A glycine lies in a strand of CsaA, a putative export-related chaperone from bacteria. Having no side chain, it lets a partner come close to the backbone, and here it sat at the heart of a nanobody's binding site. Every structure and binding effect described here was computed, not measured.

Target sequence: MFCSGRRPTAPGGGMQTISWNEFELVELRTGTVLDVQEFPQARTPAYIITVDFGDEIGVKKTSARVTHLYSRESLVGRQVLGVVNFPPRQIGPVRSEFLLTGFVQGDGSVVLAVPERPVANGLKLA

Starting nanobody: QVQLQESGGGLVQAGGSLRLSCAASGSSEPVLSWGWYRQAPGKQREFVAISADKSTYEAGSVKGRFTISRDNAKNTVYLQMNSLEPEDTAVYYCNVNVGNDKYWGQGTQVTVSA

Modelled complex:
């Protein structure tokens, strides 16, 4: 199936290739979870998560569907990877300012993507 | 195995101040973050403050009155508690994150009398 877009893609199937510049457009940054709140207004179970992405980017909030595997206490103080250059989106009373990244498993649970070792906040994934 | 030693709790009159300390030992890896939690009688344990990297964050209920700080050379975190109120009476717990593991102290009692 050919998907339309700004550049042609190979017809018939397979994984579309990207350029180095396209990879670099995504601002995946390290951060540390500072606060996790219940989000009872969410239609699917979620938390409101506050993350420090370092001095350049600052502190940002999002909602994330990570309640299956993580308690609020288990999340506070952990490092995570977030995409910080999406436009903010309003989700009920919450303005989501980044995408918390992870891997969606077959049962719908999410395993967070994290730095393998402690790093400074705000480092860009390369 | 990480061990945490808390100190500085006690009895204080409303409006007073206390400074809690928590020293970590036994870790071969750096502490990723330092936190304070508290549990009042009959209530669930609640978040108070965290120090991680260059940032601190205090819960709304204590913001402006409590300040978290740390001394990396002493492997110690502090909680400066000012303008204490009877509602701040609780057992205060230190916690740390080291890698993917979270460790807790035994807690120190803070009692604020009217």
């Amino acid at each position: 199936m050919f998907c339309s877009g700004r550049r042609p893609t190979a017809p018939g199937g397979g994984m579309q290739t990207i350029s180095w510049n396209e990879f670099e457009l995504v601002e995946l940054r390290t951060g540390t979870v500072l606060d996790v709140q219940e989000f009872p207004q969410a239609r699917t179970p979620a938390y409101i998560i506050t993350v420090d992405f370092g001095d350049e980017i600052g502190v940002k909030k999002t909602s994330a569907r990570v309640t299956h595997l993580y308690s609020r206490e288990s999340l506070v103080g952990r490092q995570v990877l977030g995409v910080v250059n999406f436009p903010p989106r309003q989700i009920g009373p919450v303005r989501s300012e980044f995408l918390l990244t992870g891997f969606v498993q077959g049962d719908g649970s999410v395993v967070l993507a994290v730095p393998e070792r402690p790093v400074a906040n705000g480092l860009k994934l390369a | 195995q990480v061990q945490l030693q808390e100190s500085g709790g006690g009895l204080v009159q409303a409006g007073g101040s206390l400074r809690l300390s928590c020293a970590a030992s036994g870790s071969s890896e750096p502490v990723l973050s330092w936190g304070w939690y508290r549990q009042a009688p009959g209530k669930q344990r609640e978040f108070v403050a965290i120090s991680a990297d260059k940032s601190t964050y205090e819960a709304g209920s204590v913001k402006g009155r409590f300040t978290i700080s740390r001394d990396n050379a002493k492997n110690t975190v502090y909680l400066q508690m000012n303008s204490l109120e009877p509602e701040d009476t609780a057992v205060y717990y230190c916690n740390v994150n080291v890698g993917n593991d979270k460790y807790w102290g035994q807690g120190t009692q803070v009692t604020v009398s009217a």

Numbering runs sequentially along each chain, not by an antibody scheme, and all mutations were in the binder. The glycine, target Gly77, was met by Ser33 of CDR1 and Asn97 of CDR3. Binder Leu32 lay against target Arg78, Gln79 and Pro118, while CDR2 spanned target Leu34, Asp35, Asp52, Asp55 and Asn121. The framework covered target Glu73 and Val76. Each variant was compared with its parent, the best design up to that point.

## Variant 1: position 97

The Asn97→Asp mutation was predicted to compromise affinity severely. The CDR3 asparagine had rested on target Gly77 and hydrogen-bonded to the backbone of Val76; with aspartate, no reliable binding mode emerged. Aspartate has a similar shape but adds charge and cannot donate a hydrogen bond, which may explain the loss.

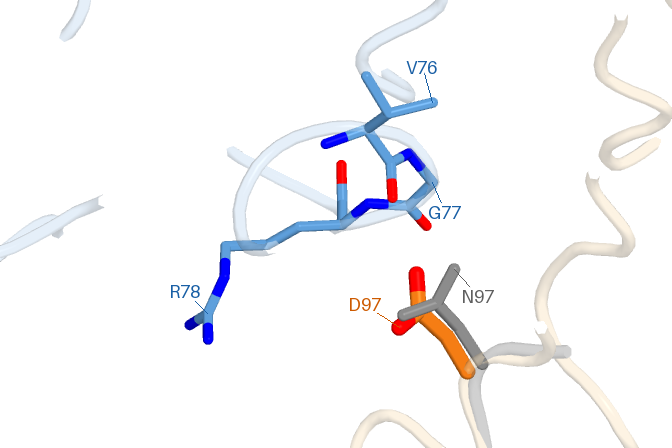
Asn97→Asp beside target Val76, Gly77 and Arg78, with the old side chain gray, the new one orange and the target's residues blue. In every panel, a dashed line is a polar contact in that particular model; only those that persist from model to model count as bonds in the text.

## Variant 2: position 53

With Asp53→Gln, the binder was expected to bind more avidly. This CDR2 residue kept its hydrogen bonds to target Asn121, added one to the Val119 backbone and settled against Ala120, although binder Ser33 lost its hold on Gly77. The longer, neutral amide probably suited the loop's exposed backbone better. This variant became the parent.

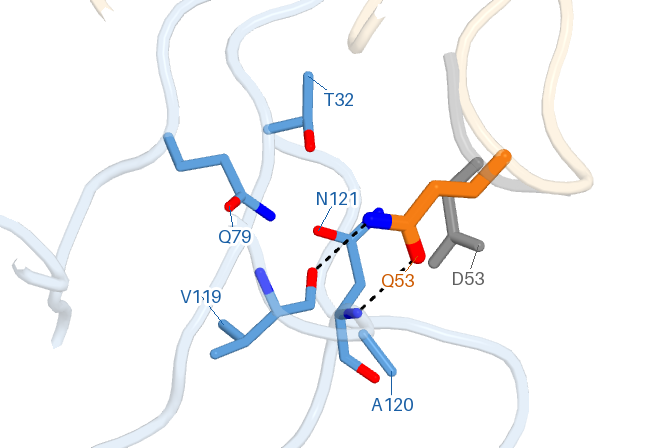
Asp53→Gln near target Val119, Ala120 and Asn121.

## Variant 3: positions 54 and 97

Predicted binding after Lys54→Arg + Asn97→Lys was much reduced. Arginine preserved the CDR2 salt bridge to target Asp55. Lysine still touched target Gly77 but gave up the Val76 hydrogen bond, and binder Gln53 lost its bonds to Asn121. Position 97 was the likelier culprit, though neither mutation was tested alone.

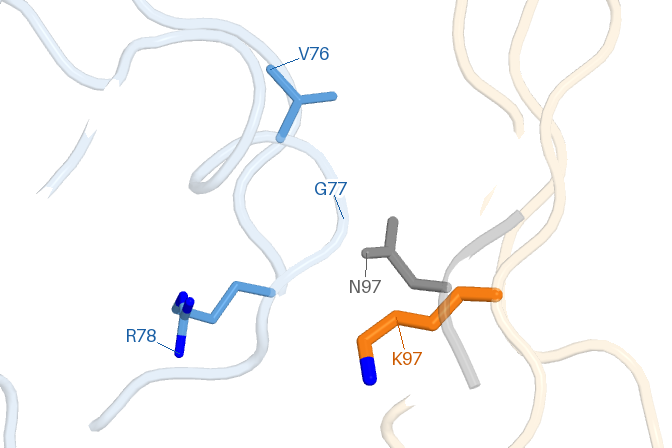
Asn97→Lys beside target Val76, Gly77 and Arg78.

## Variant 4: positions 54, 55, 97 and 100

Lys54→Val + Ser55→Ile + Asn97→Tyr + Asn100→Thr gave a far looser predicted binder than the parent. The complex could not be modelled convincingly. The set removed side chains that had bonded to target Asp55, Asp52 and Val76, so several causes were plausible.

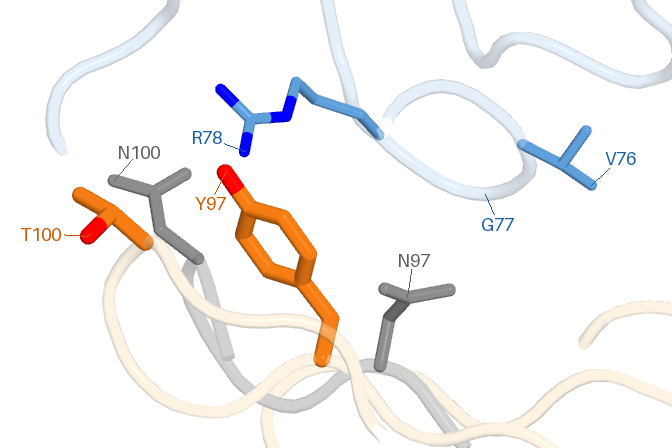
Asn97→Tyr + Asn100→Thr near target Val76, Gly77 and Arg78.

## Variant 5: position 33

The Ser33→Leu mutation sharply lowered computed affinity. Serine had only grazed target Gly77, yet leucine left the binder without a dependable placement. A branched side chain presumably needed more room than this close approach allowed.

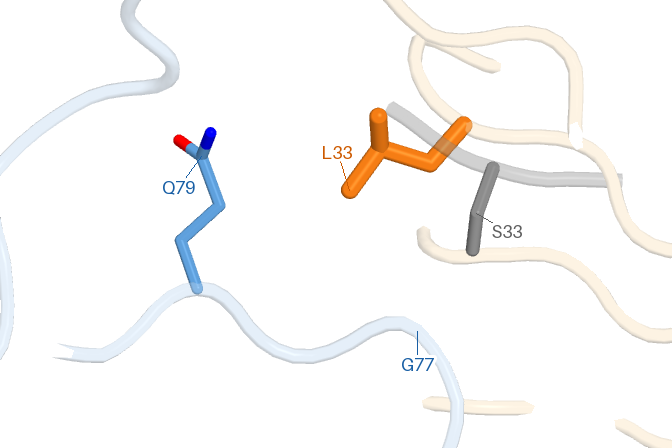
Ser33→Leu facing target Gly77 and Gln79.

## Variant 6: positions 55 and 57

With Ser55→Arg + Tyr57→His, the binder was predicted to hold CsaA more tightly. In CDR2, serine's hydrogen bond to target Asp52 became a salt bridge, and arginine also reached Val59 and the Gly54 backbone. Histidine retained tyrosine's contacts with target Leu34 and Asp35. Binder Ser33 returned to Gly77, while Ala52 drew away from target Thr32. The new contacts suggested that arginine suited this acidic patch, but its effect was not isolated. Both mutations were carried forward.

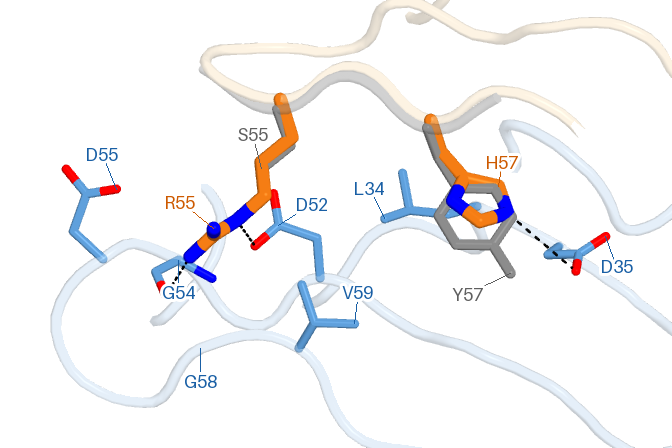
Ser55→Arg + Tyr57→His among target Leu34, Asp35, Asp52, Gly54 and Val59.

## Variant 7: positions 33, 52, 55 and 97

Modelled binding after Ser33→Arg + Ala52→Met + Arg55→Thr + Asn97→His fell steeply. The nanobody adopted another orientation: Arg33 paired with target Asp52 and Asp55, His97 bonded to Asp55, and Met52 met Gly58, while Thr55 found no lasting partner. The new salt bridges apparently could not replace the original fit.

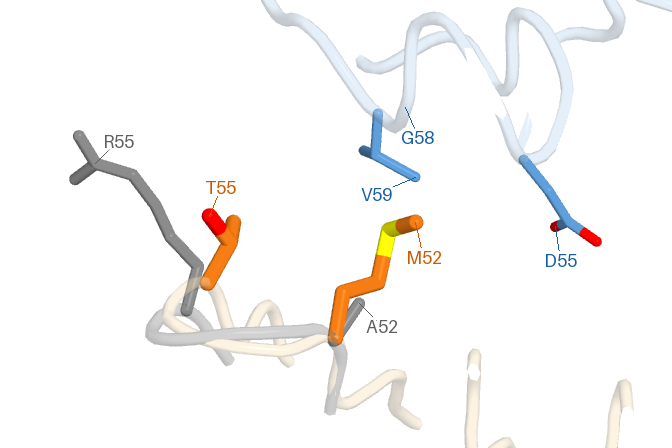
Arg55→Thr + Ala52→Met near target Asp55, Gly58 and Val59, with the old binder laid onto the new pose.

## Variant 8: positions 53 and 57

Gln53→Pro + His57→Tyr yielded a looser binder than the parent in the calculations. Proline, which lacks a hydrogen-bond donor, abandoned the target's Val119–Asn121 loop, whereas tyrosine matched histidine's contacts. Binder Arg55 took over target Asp55 from Lys54 and released the Gly54 backbone. Losing the glutamine seemed the more probable cause.

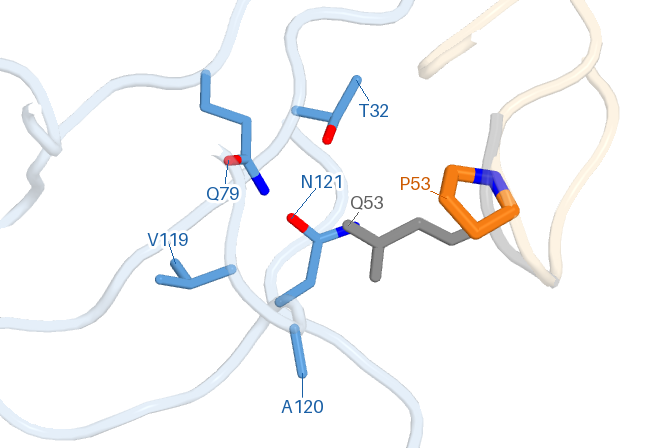
Gln53→Pro near target Val119, Ala120 and Asn121.

## Variant 9: position 31

The Val31→Ile mutation left predicted affinity about the same. Neither side chain at this CDR1 position engaged the target consistently, so the added carbon probably had nothing to act on. The parent was retained.

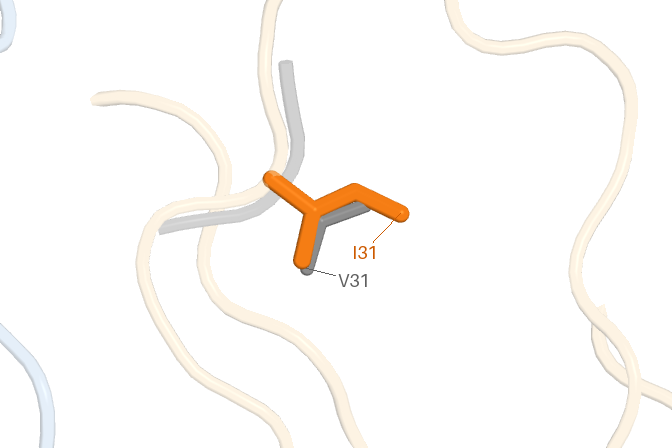
Val31→Ile, with no target residue close enough to be drawn.

## Variant 10: positions 32 and 50

With Leu32→Ala + Ile50→Ala, the binder was expected to bind far less avidly. Leucine had covered target Pro118, and the CDR2 isoleucine had bridged target Leu34 and Val76. No credible complex remained, perhaps because alanine was too short to bury these hydrophobic surfaces.

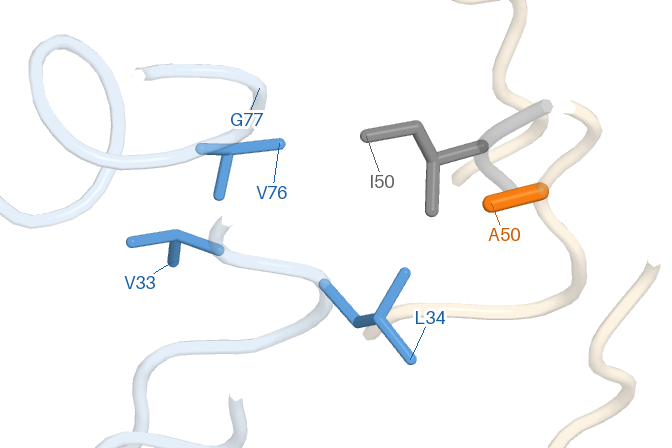
Ile50→Ala opposite target Leu34 and Val76.

## Variant 11: position 100

Computed binding after Asn100→Leu was essentially unchanged. The CDR3 asparagine had brushed target Arg78, and leucine brushed both Arg78 and Val114. Such glancing contact seemed too slight to matter, and the mutation was not kept.

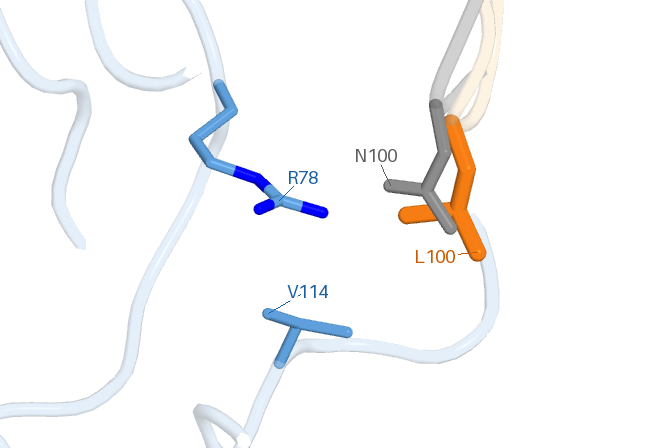
Asn100→Leu near target Arg78 and Val114.

## Variant 12: positions 33, 50, 53 and 57

Ser33→Asn + Ile50→Tyr + Gln53→Trp + His57→Lys produced a much weaker predicted binder than the parent. Its position on CsaA was uncertain. Larger side chains now occupied the positions facing target Gly77, Val76 and Asn121, so crowding was possible, but no single mutation could be blamed.

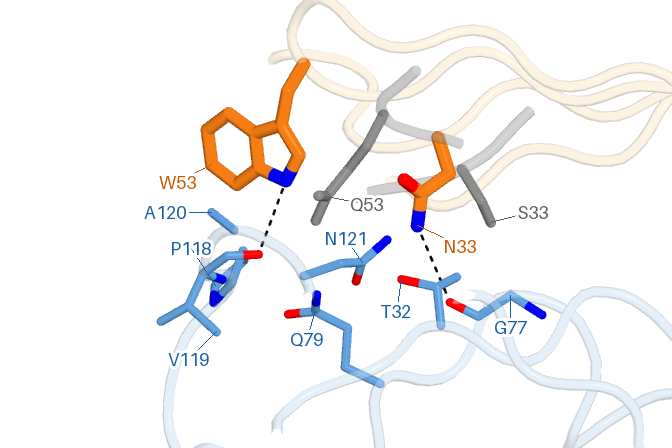
Gln53→Trp + Ser33→Asn near target Gly77, Val119, Ala120 and Asn121.

## Variant 13: positions 32, 54, 55 and 97

The Leu32→Phe + Lys54→Asp + Arg55→Met + Asn97→Gly mutations greatly compromised modelled affinity. No trustworthy arrangement was found. The positive charges that had paired with target Asp52 and Asp55 were gone, and the new aspartate may have been repelled, though the changes beside Pro118 and Gly77 could also have contributed.

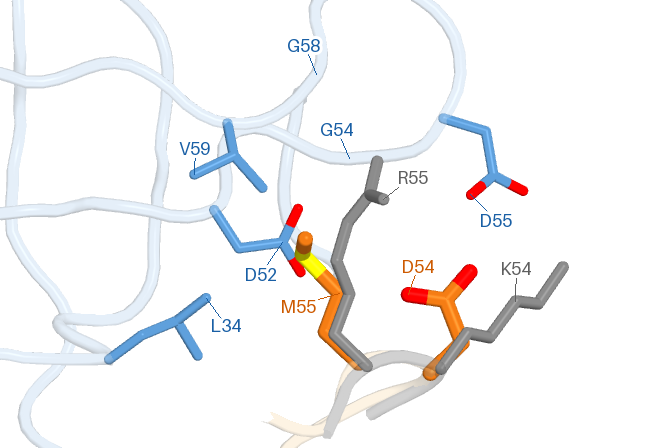
Arg55→Met + Lys54→Asp near target Asp52, Asp55 and Val59, with the variant laid onto the earlier design's pose.

## Variant 14: positions 32, 33, 53 and 102

With Leu32→Ser + Ser33→Ala + Gln53→Arg + Lys102→Tyr, the binder was predicted to bind much more weakly. The old residues had engaged target Pro118, Gly77, the Asn121 loop and, through Lys102 of CDR3, the backbone of Glu73 and Val76. Without a settled model of the new complex, the loss could not be apportioned.

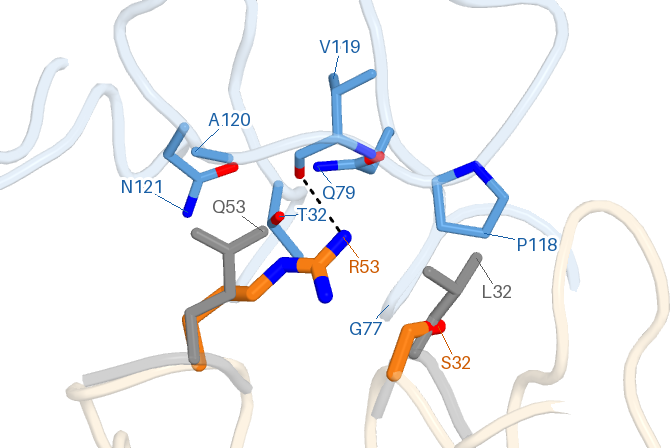
Gln53→Arg + Leu32→Ser near target Pro118, Val119 and Asn121.

## Variant 15: position 54

Predicted binding after Lys54→Tyr was greatly reduced. Tyrosine lay against target Gly54 and Asn121 instead of pairing with Asp55, and binder Gln53 lost a hydrogen bond to Asn121. Binder Arg55 picked up Asp55, and Ala52 regained target Thr32, without rescuing the design. The ring may have both cost a useful charge and disturbed the neighbouring glutamine.

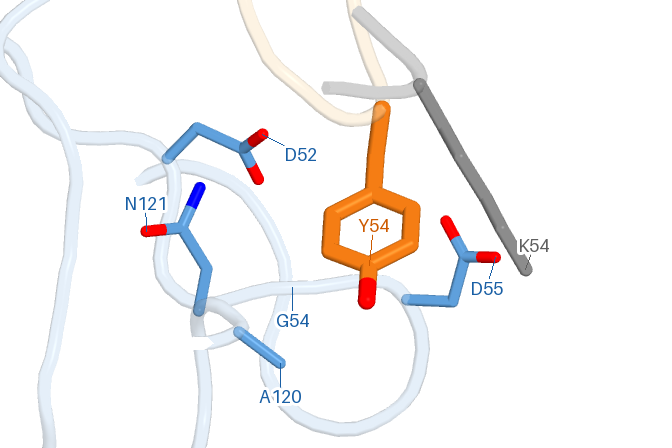
Lys54→Tyr near target Gly54, Asp55 and Asn121.

## Variant 16: positions 31, 32, 33 and 100

Val31→Ile + Leu32→Gln + Ser33→Ala + Asn100→Phe made a tighter predicted binder than the parent. Gln32 and Ala33 maintained the contacts with target Pro118 and Gly77, Ile31 stayed clear, and binder Lys102 lost its bond to the Glu73 backbone. Phenylalanine packed against target Val114, which leucine had merely skimmed. That hydrophobic contact was a plausible source of the gain, though not a demonstrated one. All four mutations entered the new parent.

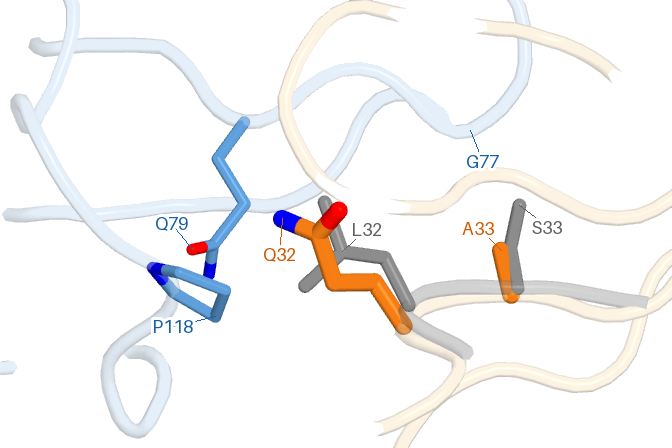
Leu32→Gln + Ser33→Ala beside target Gly77, Gln79 and Pro118.

## Variant 17: positions 32 and 33

The Gln32→Glu + Ala33→Leu mutations were computed to weaken affinity drastically. The binder again lacked a well-defined placement. As in variant 5, leucine may have crowded target Gly77, which left the effect of a negative charge beside Pro118 unresolved.

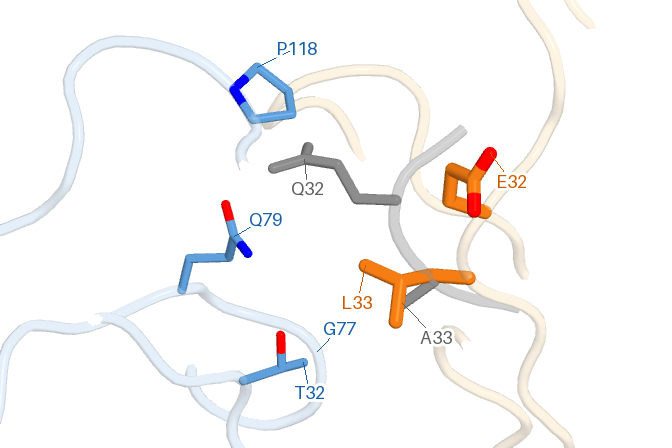
Ala33→Leu + Gln32→Glu beside target Gly77, Gln79 and Pro118.

## Variant 18: positions 55 and 102

With Arg55→Tyr + Lys102→Tyr, the binder was expected to grip CsaA far less firmly. Arginine had paired with target Asp52, and lysine had touched Ser74 and bonded to the Val76 backbone. No convincing complex formed, possibly because neutral rings could not stand in for flexible, positively charged side chains.

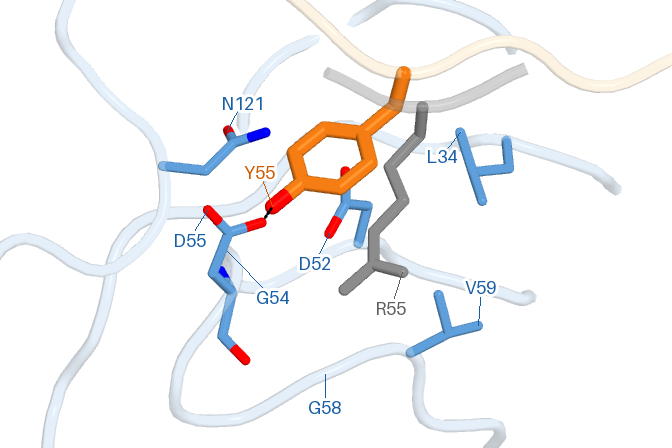
Arg55→Tyr near target Asp52, Gly54 and Val59.

## Variant 19: positions 50, 53, 55 and 97

Modelled binding after Ile50→Thr + Gln53→Leu + Arg55→Phe + Asn97→Ser was much poorer. The binding mode could not be established. The set placed nonpolar groups where bonds to target Asn121 and Asp52 had been, and smaller polar ones by Leu34 and Gly77; any of these might have mattered.

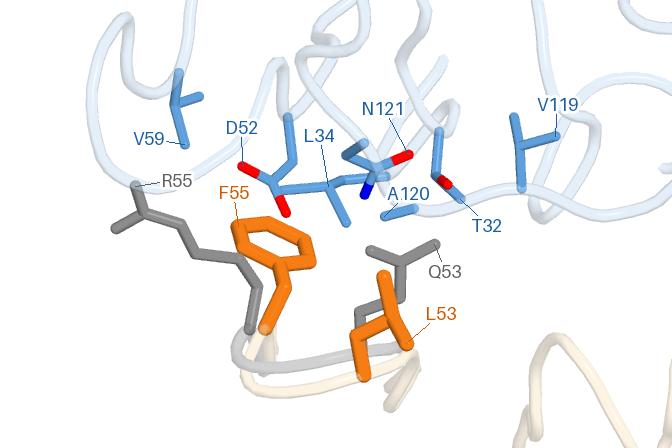
Arg55→Phe + Gln53→Leu near target Asp52, Val59 and Asn121, with the variant laid onto the earlier design's pose.

## The resulting design

Variant 16 was the best overall, with a confidently modelled interface and far better predicted binding than the starting nanobody. It carried Val31→Ile + Leu32→Gln + Ser33→Ala + Asp53→Gln + Ser55→Arg + Tyr57→His + Asn100→Phe.

Final sequence: QVQLQESGGGLVQAGGSLRLSCAASGSSEPIQAWGWYRQAPGKQREFVAISAQKRTHEAGSVKGRFTISRDNAKNTVYLQMNSLEPEDTAVYYCNVNVGFDKYWGQGTQVTVSA

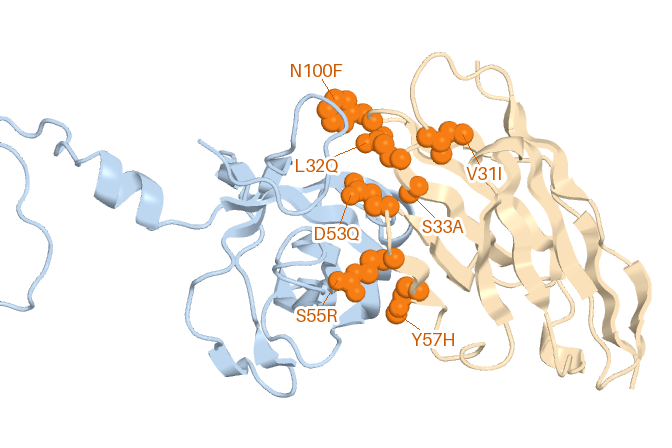
The whole final complex, with the target pale blue, the binder pale orange and the side chains that differ from the start as orange spheres.

## What CsaA asked of a binder

Opposite target Gly77, the predictions favored a small residue, serine or alanine, at binder position 33 and asparagine at 97. Every variant replacing Asn97 fared far worse, although only aspartate was tested alone and the asparagine's Val76 hydrogen bond was absent from the final model.

In CDR2, they favored Gln53 for the target's Val119–Asn121 loop, the only gain traced to a single mutation, and positive charges, Lys54 and Arg55, for target Asp55 and Asp52. Hydrophobic Ile50 covered target Leu34 and Val76, while histidine or tyrosine at 57 served Leu34 and Asp35.

Elsewhere, the favored designs placed leucine or glutamine at 32 against target Pro118, Lys102 by the Val76 backbone and, in the best, Phe100 on Val114. The framework's Tyr37, Arg45 and Trp104 met target Glu73, and Phe47 met Val76, but these were never varied.

The predictions argued against bulk at binder position 33, charge at 97, an aromatic ring at 54 and, less directly, trading away the polar side chains at 53, 55 and 102 or shrinking Ile50.